# Recognition of a MoaD/ThiS family protein by a helical minibinder

The starting design was a 68-residue minibinder that laid its first two helices against a MoaD/ThiS family protein from *Tetragenococcus halophilus*.

Target sequence: MQTKIKAFAYLGEKLNHEVIVDLPLKVTKVTVLEAIKQQFPQYKAEISECSVAINQSFIGKESYVMSDIAEIALIPPVSGG

Starting binder sequence: MTEELRYMLRIFRNGVETGKGVEEALQLFQLLKFYVFRYIRNGEDVEDAREILKEAIALFREMIRKQQ

Folding the sequences together gives this model.
Amino acid sequence: MQTKIKAFAYLGEKLNHEVIVDLPLKVTKVTVLEAIKQQFPQYKAEISECSVAINQSFIGKESYVMSDIAEIALIPPVSGG
Amino acid sequence: MTEELRYMLRIFRNGVETGKGVEEALQLFQLLKFYVFRYIRNGEDVEDAREILKEAIALFREMIRKQQ
């Protein structure tokens, strides 16, 4: 299922601020990061360092069903820039 | 211009209020400071950037208080 992910800070500039990825019905931090890495393998290391927020809240080990997701954000660490 | 910072500030606030993702919230606070100082250094939206920083510092103090 195609989903928009907002990319922020220096990574937002590299990924052109929005990324459209195909996500499974069960969404986790790992599935989000892997989907973005598949589209942007040149930024694999940078994407691996990112935090993920779903519906404006950081996620850790939680899983979400796609129908509960309003927005997804990719937030890099302060480095790089 | 500062809409990206306000979005990140909202995520930071949610982390402080829920207590979920404290390590991520601490790193987001550093990112917020970095980009706020860029606006100020460049003379871009300085008053709005200072307001965002003030709010971020208040939230940081609240987060530290909750750790006790």
């Amino acid at each position: 299922m195609q989903t928009k992910i907002k990319a922020f800070a220096y990574l937002g500039e590299k990924l052109n601020h929005e990324v459209i990825v195909d996500l499974p019905l069960k969404v986790t931090k790992v599935t989000v990061l892997e989907a973005i890495k598949q589209q942007f393998p040149q930024y694999k290391a940078e994407i691996s360092e990112c935090s993920v927020a779903i519906n404006q809240s950081f996620i850790g080990k939680e899983s979400y069903v796609m129908s509960d997701i309003a927005e997804i954000a990719l937030i890099p660490p302060v480095s790089g820039g | 211009m500062t809409e990206e910072l306000r979005y990140m500030l909202r995520i930071f606030r949610n982390g402080v209020e829920t207590g979920k993702g404290v390590e991520e919230a601490l790193q987001l606070f550093q990112l917020l400071k970095f980009y706020v100082f860029r606006y100020i250094r460049n003379g871009e939206d300085v008053e709005d950037a200072r307001e965002i920083l003030k709010e971020a510092i208040a939230l940081f103090r609240e987060m530290i208080r909750k750790q006790q």

The binder's first helix ran from the target's Phe8, across strand residues Ala53, Ala73 and Ile75, to the loop bearing Gln56 and Phe58. Its second helix reached from the target's Ser51 and Phe58 to Ala9 and Val78.

All structures were computed, and each verdict on whether binding rose, fell or held steady was a prediction rather than a measurement. Every mutant of the binder was made from, and compared with, the best design so far, called the reference. Mutations were carried forward only when a mutant became the reference.

## Around the target's Phe58

The first mutant carried isoleucine in place of Gly21 and glutamine in place of Glu24. The glycine, in the loop between the two helices, had grazed the target's Phe58, while the glutamate, on the second helix, had rested against Ser51 and Phe58. The mutant ranked lower. Ile21 settled on the target's Phe58 and Ile59, but Gln24 no longer met Ser51, and the binder's Arg10 left the target's Gln56. These losses, or the missing negative charge, may have outweighed the added packing.

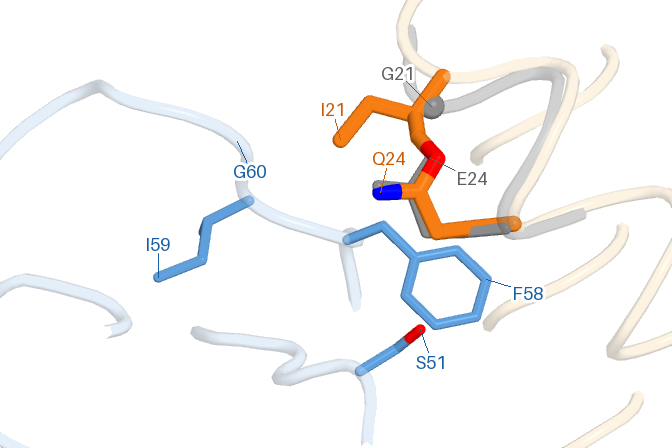
Glutamine in place of Glu24 and isoleucine in place of Gly21, with old side chains gray, new ones orange, and the target's Ser51, Phe58, Ile59 and Gly60 blue. In every panel, a dashed line is a polar contact in that particular model; only those that persist from model to model count as bonds in the text.

Next came valine in place of Ile11 and histidine in place of Gly21. Ile11, on the first helix, had sat among the target's Ala53, Gln56, Phe58 and Ile75, whereas Gly21 had only skimmed Phe58. This pair came out ahead in the prediction and became the reference. Val11 kept the same partners with one carbon fewer, and His21 lay against the target's Phe58 and Ile59, hydrogen-bonding to the Phe58 backbone. The new loop contacts were a plausible cause, although neither mutation was tested alone.

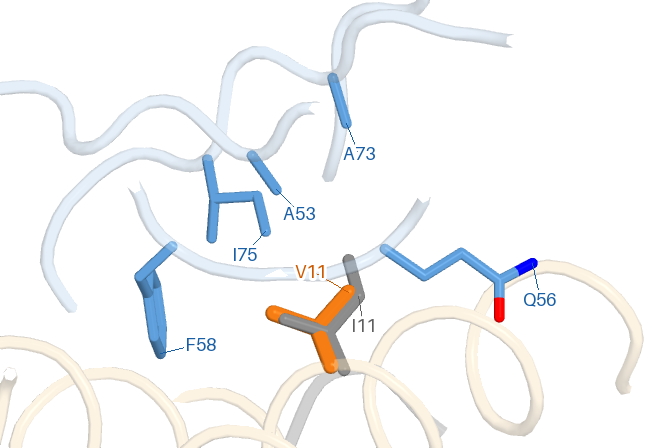
Valine in place of Ile11, among the target's Ala53, Gln56, Phe58, Ala73 and Ile75.

Phenylalanine was then put in place of Leu28, a second-helix residue that had leaned on the target's Phe58. The mutant underperformed severely in silico. No reliable bound arrangement emerged, so new contacts could not be read. The rigid ring may have been too bulky for the space that leucine filled.

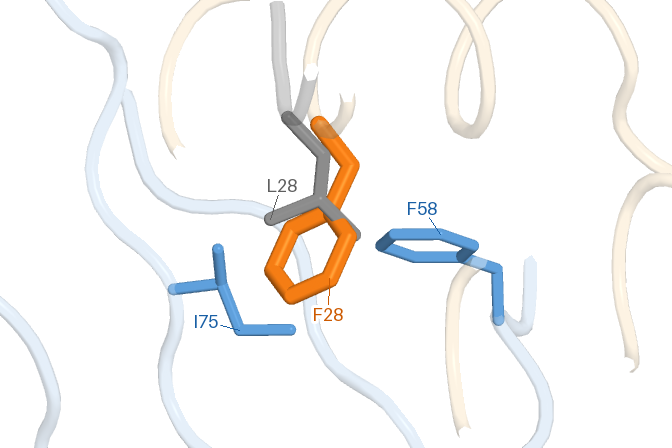
Phenylalanine in place of Leu28, with the target's Phe58 and Ile75.

Another mutant combined asparagine in place of Val11 with alanine in place of Glu24. The valine had occupied the patch formed by the target's Ala53, Gln56, Phe58 and Ile75, and the glutamate had touched Phe58. It ranked far lower, and the binder could not be placed with confidence. Burying a polar amide on a largely nonpolar patch was probably costly, but the loss of the glutamate could also have contributed.

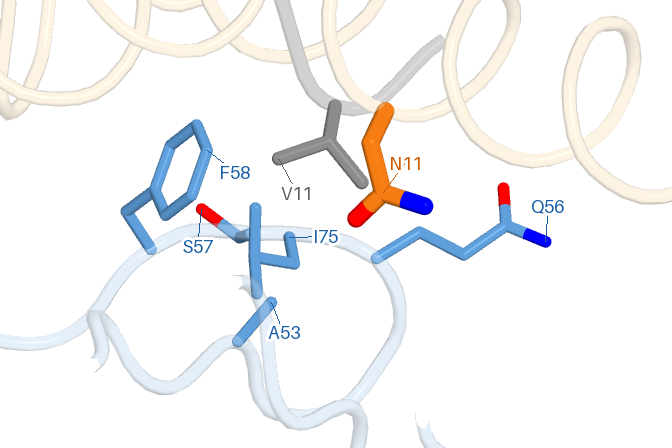
Asparagine in place of Val11, with the target's Ala53, Gln56, Ser57, Phe58 and Ile75.

## The flanks near the target's Val78, Phe8 and Ser51

Serine in place of Gly15 was paired with glutamate in place of Gln30. The glycine, on the first helix, had lacked a steady partner, and the glutamine, on the second, had lain against the target's Val78. Predicted affinity was essentially unchanged. Ser15 brushed the target's Phe58, and Glu30 stayed on Val78. The binder's Tyr7 lost its hydrogen bond to the target's Glu71, which suggested that this bond was dispensable.

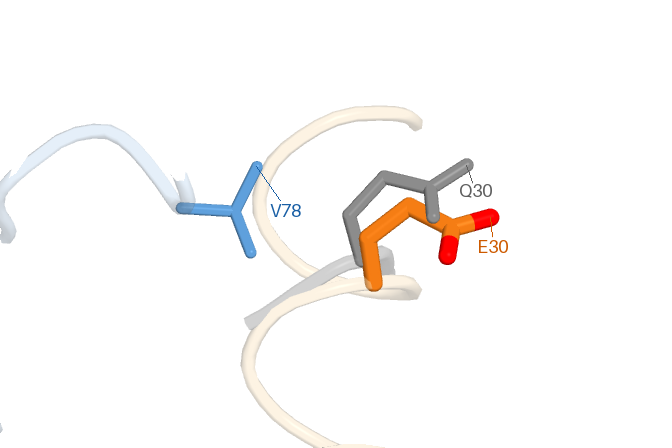
Glutamate in place of Gln30, beside the target's Val78.

On the first helix, lysine was put in place of Tyr7 and glutamate in place of Asn14. The tyrosine had covered the target's Phe8, Gln56, Glu71 and Ala73 and hydrogen-bonded to Glu71, while the asparagine had bonded to the Gln56 backbone. The combination was expected to reduce affinity sharply. Lys7 retained the target's Phe8 and formed a salt bridge with Glu71, but gave up Gln56 and Ala73 and approached the like-charged Lys6. Glu14 bonded to the target's Ser57 instead of Gln56. Lost ring packing, repulsion and the missing backbone bond could each have played a part.

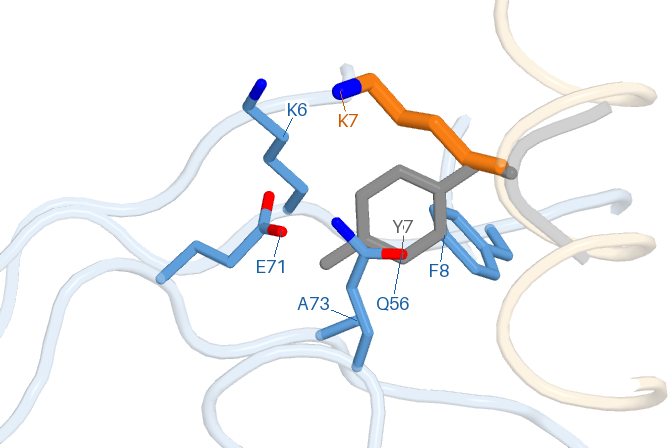
Lysine in place of Tyr7, with the target's Lys6, Phe8, Gln56, Glu71 and Ala73.

Histidine in place of the same Tyr7 was tried with glutamine in place of Phe34, a second-helix residue that had only just reached the target's Val78. This mutant ranked about level with the reference. His7 rested on the target's Phe8 and Glu71, and Gln34 on Val78. The binder's Tyr35 gained a hydrogen bond to the target's Glu13, while its Val11 lost touch with the target's Ile75. A smaller ring may have sufficed at position 7, or gains elsewhere may have offset its cost.

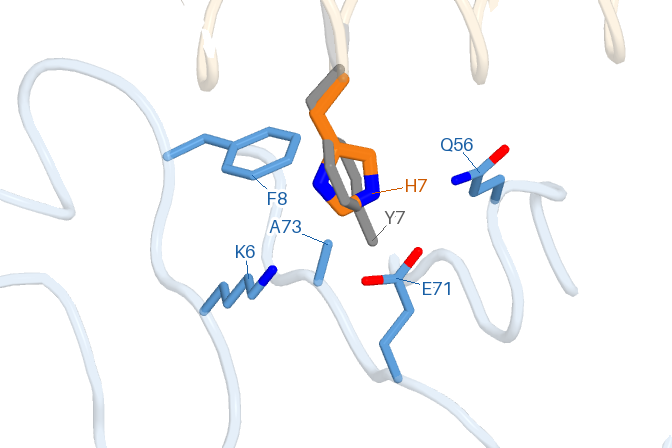
Histidine in place of Tyr7, with the target's Lys6, Phe8, Gln56, Glu71 and Ala73.

The second helix then received tryptophan in place of Glu24 and phenylalanine in place of Gln30, where the old residues had touched the target's Phe58 and Val78, respectively. The mutant came out behind in the prediction. Trp24 spread over the target's Ser51, Phe58, Ile59 and Gly60, and Phe30 remained on Val78. However, the binder's His21 lost both its bond to the target's Phe58 backbone and its contact with Ile59. The large indole had perhaps won its surface at a neighbor's expense.

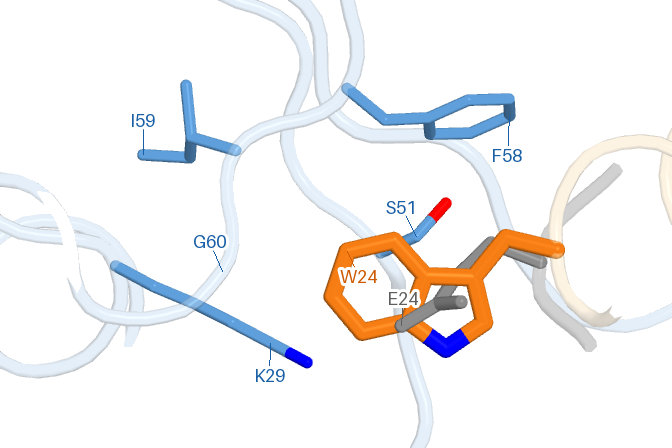
Tryptophan in place of Glu24, with the target's Lys29, Ser51, Phe58, Ile59 and Gly60.

Isoleucine was put in place of Glu4, which had lain on the target's Phe8 and hydrogen-bonded to the Ala9 backbone from the start of the first helix. A large drop in affinity was predicted. Ile4 kept the target's Phe8, but its side chain could not make the bond. The binder's Tyr7 also lost its bond to the target's Glu71, and Val11 its contact with the target's Ile75. This edge position appeared to need a polar, probably acidic, group.

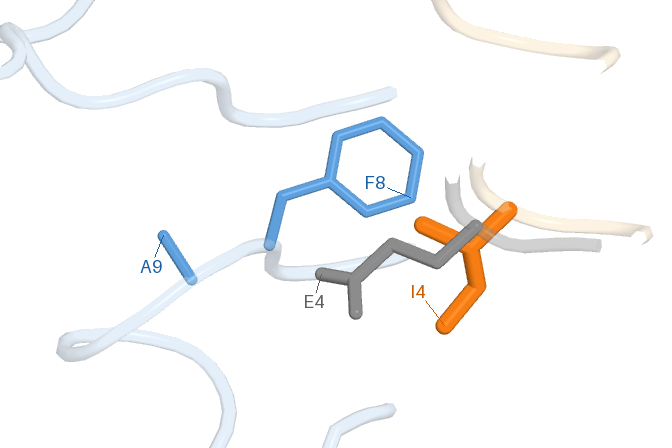
Isoleucine in place of Glu4, beside the target's Phe8 and Ala9.

A further mutant had phenylalanine in place of both Gln30 and Leu31. The glutamine had touched the target's Val78, and the leucine had fitted against Ala9, Pro76 and Val78. It fell far behind in the prediction. Phe30 scarcely reached the target's Val78, and Phe31 kept Ala9 and Val78 but not Pro76. The binder's Tyr35 lost its hydrogen bond to the backbone of the target's Tyr10, so the added bulk may have unseated this end of the helix.

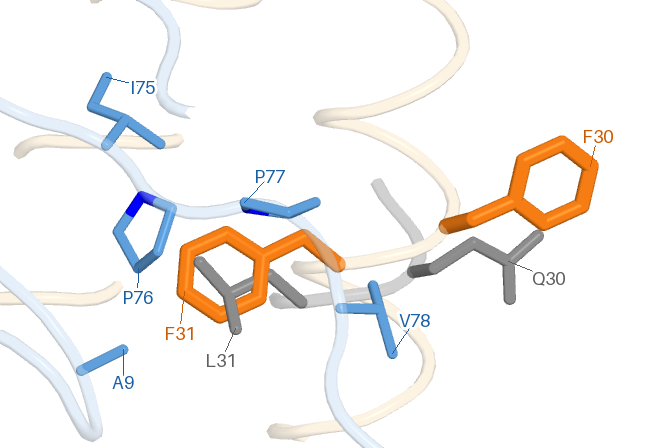
Phenylalanine in place of Leu31 and Gln30, with the target's Ala9, Ile75, Pro76, Pro77 and Val78.

## The polar edges and outlying positions

Aspartate in place of Glu4 was combined with asparagine in place of Gly19. The glutamate had engaged the target's Phe8 and the Ala9 backbone, while the loop glycine had made no lasting contact. The mutant outperformed the reference in silico and replaced it. Asp4 stayed on the target's Phe8 without the backbone bond, and Asn19 found no steady partner, so the contacts did not explain the gain. A shorter acid near the target's Lys6, or an effect of asparagine on the loop, could have been responsible.

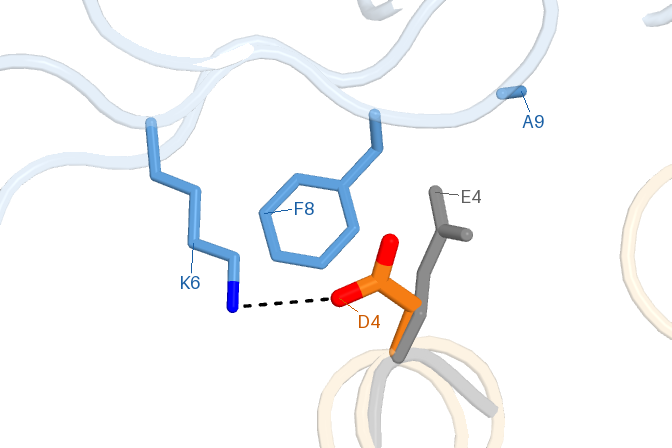
Aspartate in place of Glu4, with the target's Lys6, Phe8 and Ala9.

Aspartate was next put in place of Glu24, which had rested on the target's Ser51 and Phe58. This single mutation was expected to enhance affinity, and the mutant became the reference. Asp24 kept both contacts and added a hydrogen bond to the target's Ser51, while the binder's Gln27 came to rest on the target's Pro77. The shorter side chain probably held its carboxylate at a better distance from the serine, with less flexibility to lose on binding.

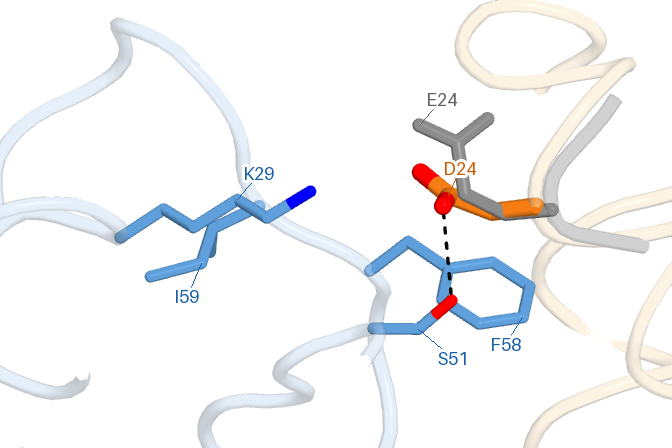
Aspartate in place of Glu24, with the target's Lys29, Ser51, Phe58 and Ile59.

Alanine in place of Thr18, on the first helix, accompanied arginine in place of Lys54, on the third. Neither old residue had been in steady contact with the target. The ranking hardly moved. The new residues also stayed clear of the interface, which presumably explained the lack of effect.

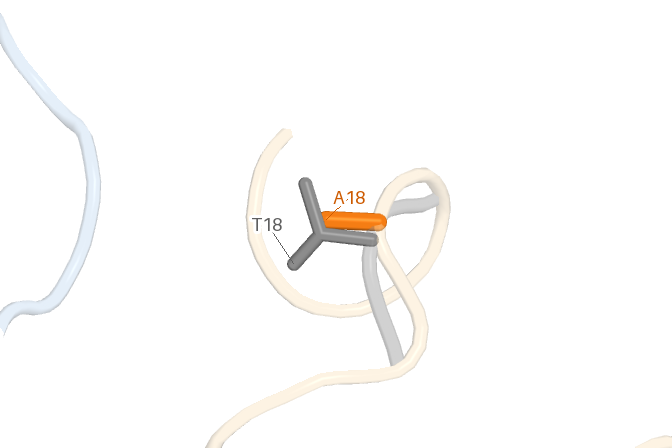
Alanine in place of Thr18, with no target residue near enough to be drawn.

## The nonpolar center and its borders

Asparagine in place of Leu28 was tested with arginine in place of Gln30. The leucine had pressed against the target's Phe58, and the glutamine had made only glancing contact with Val78. The mutant underperformed in silico. Both new residues kept those contacts, and the binder's Leu31 gained the target's Pro76. A polar amide was probably a poorer partner than leucine for the phenyl ring, though the arginine's share could not be separated.

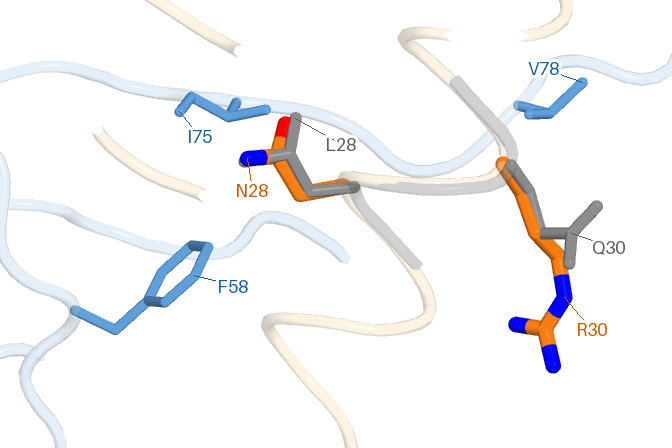
Asparagine in place of Leu28 and arginine in place of Gln30, with the target's Phe58, Ile75 and Val78.

Leucine was put in place of Met8, a first-helix residue that had lain against the target's Phe8. The prediction showed no appreciable change. Leu8 touched the target's Phe8 and Ile75, while the binder's Val11 withdrew from that isoleucine. One nonpolar contact seemed to have been traded for another.

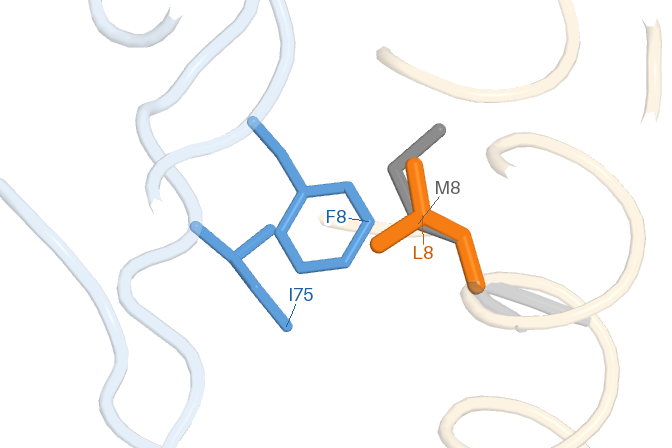
Leucine in place of Met8, beside the target's Phe8 and Ile75.

Tyrosine in place of Asp24 came with isoleucine in place of Gln27. The aspartate had bonded to the target's Ser51 and touched Phe58, and the glutamine had met Pro77. This mutant ranked far below the reference. Tyr24 still lay on the target's Ser51 and Phe58, but its hydrogen bond went to Lys29, while Ile27 remained on the target's Pro77. The result was consistent with a preference for a small acid at position 24, although the isoleucine may have contributed.

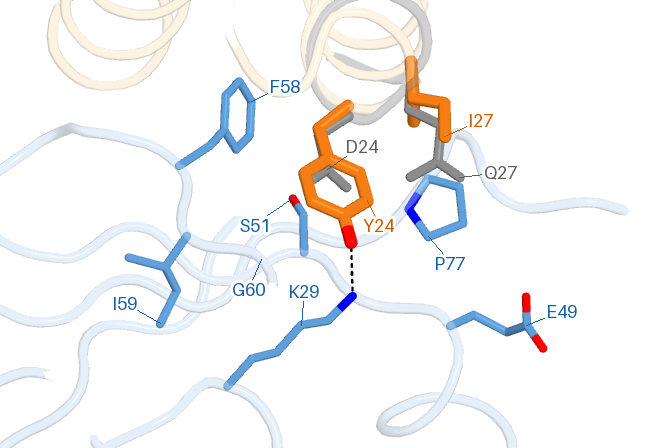
Tyrosine in place of Asp24 and isoleucine in place of Gln27, with target residues including Lys29, Ser51, Phe58 and Pro77.

Glutamate was restored in place of both Asp4 and Asp24. In the current reference, Asp4 had touched the target's Phe8 and formed a salt bridge with Lys6, and Asp24 had engaged the target's Ser51 and Phe58. The double mutation was expected to reduce affinity. Glu4 regained the bond to the target's Ala9 backbone but lacked the salt bridge, and Glu24 kept only the target's Phe58. Gains elsewhere, including a bond from the binder's His21 to the target's Phe58 backbone, did not compensate. The length of the acids apparently mattered as well as their charge.

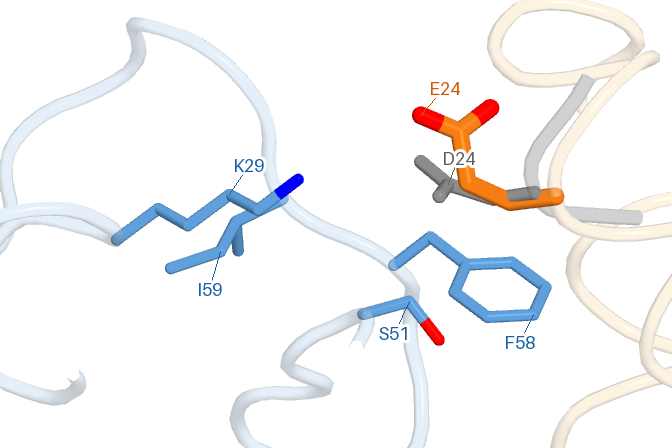
Glutamate in place of Asp24, with the target's Lys29, Ser51, Phe58 and Ile59.

Isoleucine in place of Val11 was joined by proline in place of Phe34. The valine had contacted the target's Ala53, Gln56, Phe58 and Ile75, and the phenylalanine had covered Val78. The mutant came out far behind in the prediction. Ile11 kept the same partners, and the binder's Leu28 and Leu31 gained the target's Ile75 and Pro76, respectively, but Pro34 made no stable contact. Isoleucine had been accommodated in the starting design, so the likelier cause was proline, which interrupts the backbone hydrogen bonding of a helix.

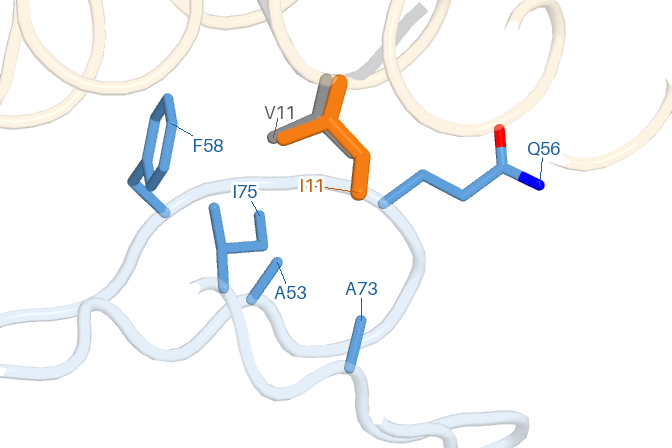
Isoleucine in place of Val11, among the target's Ala53, Gln56, Phe58, Ala73 and Ile75.

## The interface as a whole

The best design was the mutant that introduced Asp24, having inherited Asp4, Val11, Asn19 and His21. It ranked far above the starting design, and its interface was predicted with confidence.

Final binder sequence: MTEDLRYMLRVFRNGVETNKHVEDALQLFQLLKFYVFRYIRNGEDVEDAREILKEAIALFREMIRKQQ

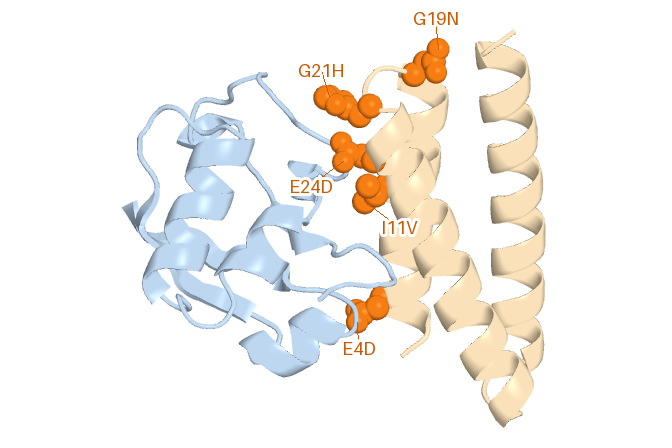
The final complex, with the target pale blue, the binder pale orange, and side chains that differ from the start as orange spheres.

The predictions favored a center of modestly sized nonpolar side chains. The binder's Val11 and Leu28 met the target's Phe58, its Leu31 met the target's Ala9 and Val78, and either methionine or leucine served at position 8. A ring seemed to suit position 7, beside the target's Phe8, and histidine at 21 offered both packing and a hydrogen bond, in the final model to the target's Glu62.

At the edges, the predictions favored short acids, most clearly at position 24 beside the target's Ser51 and less certainly at position 4 beside its Lys6. The binder's Asn14 and Tyr35 supplied hydrogen bonds to the target's backbone that appeared worth keeping. Single mutations argued against phenylalanine at 28 and isoleucine at 4. Paired mutations argued, more tentatively, against polar amides at 11 and 28, large rings at 24 and 31, lysine at 7, and proline within the second helix.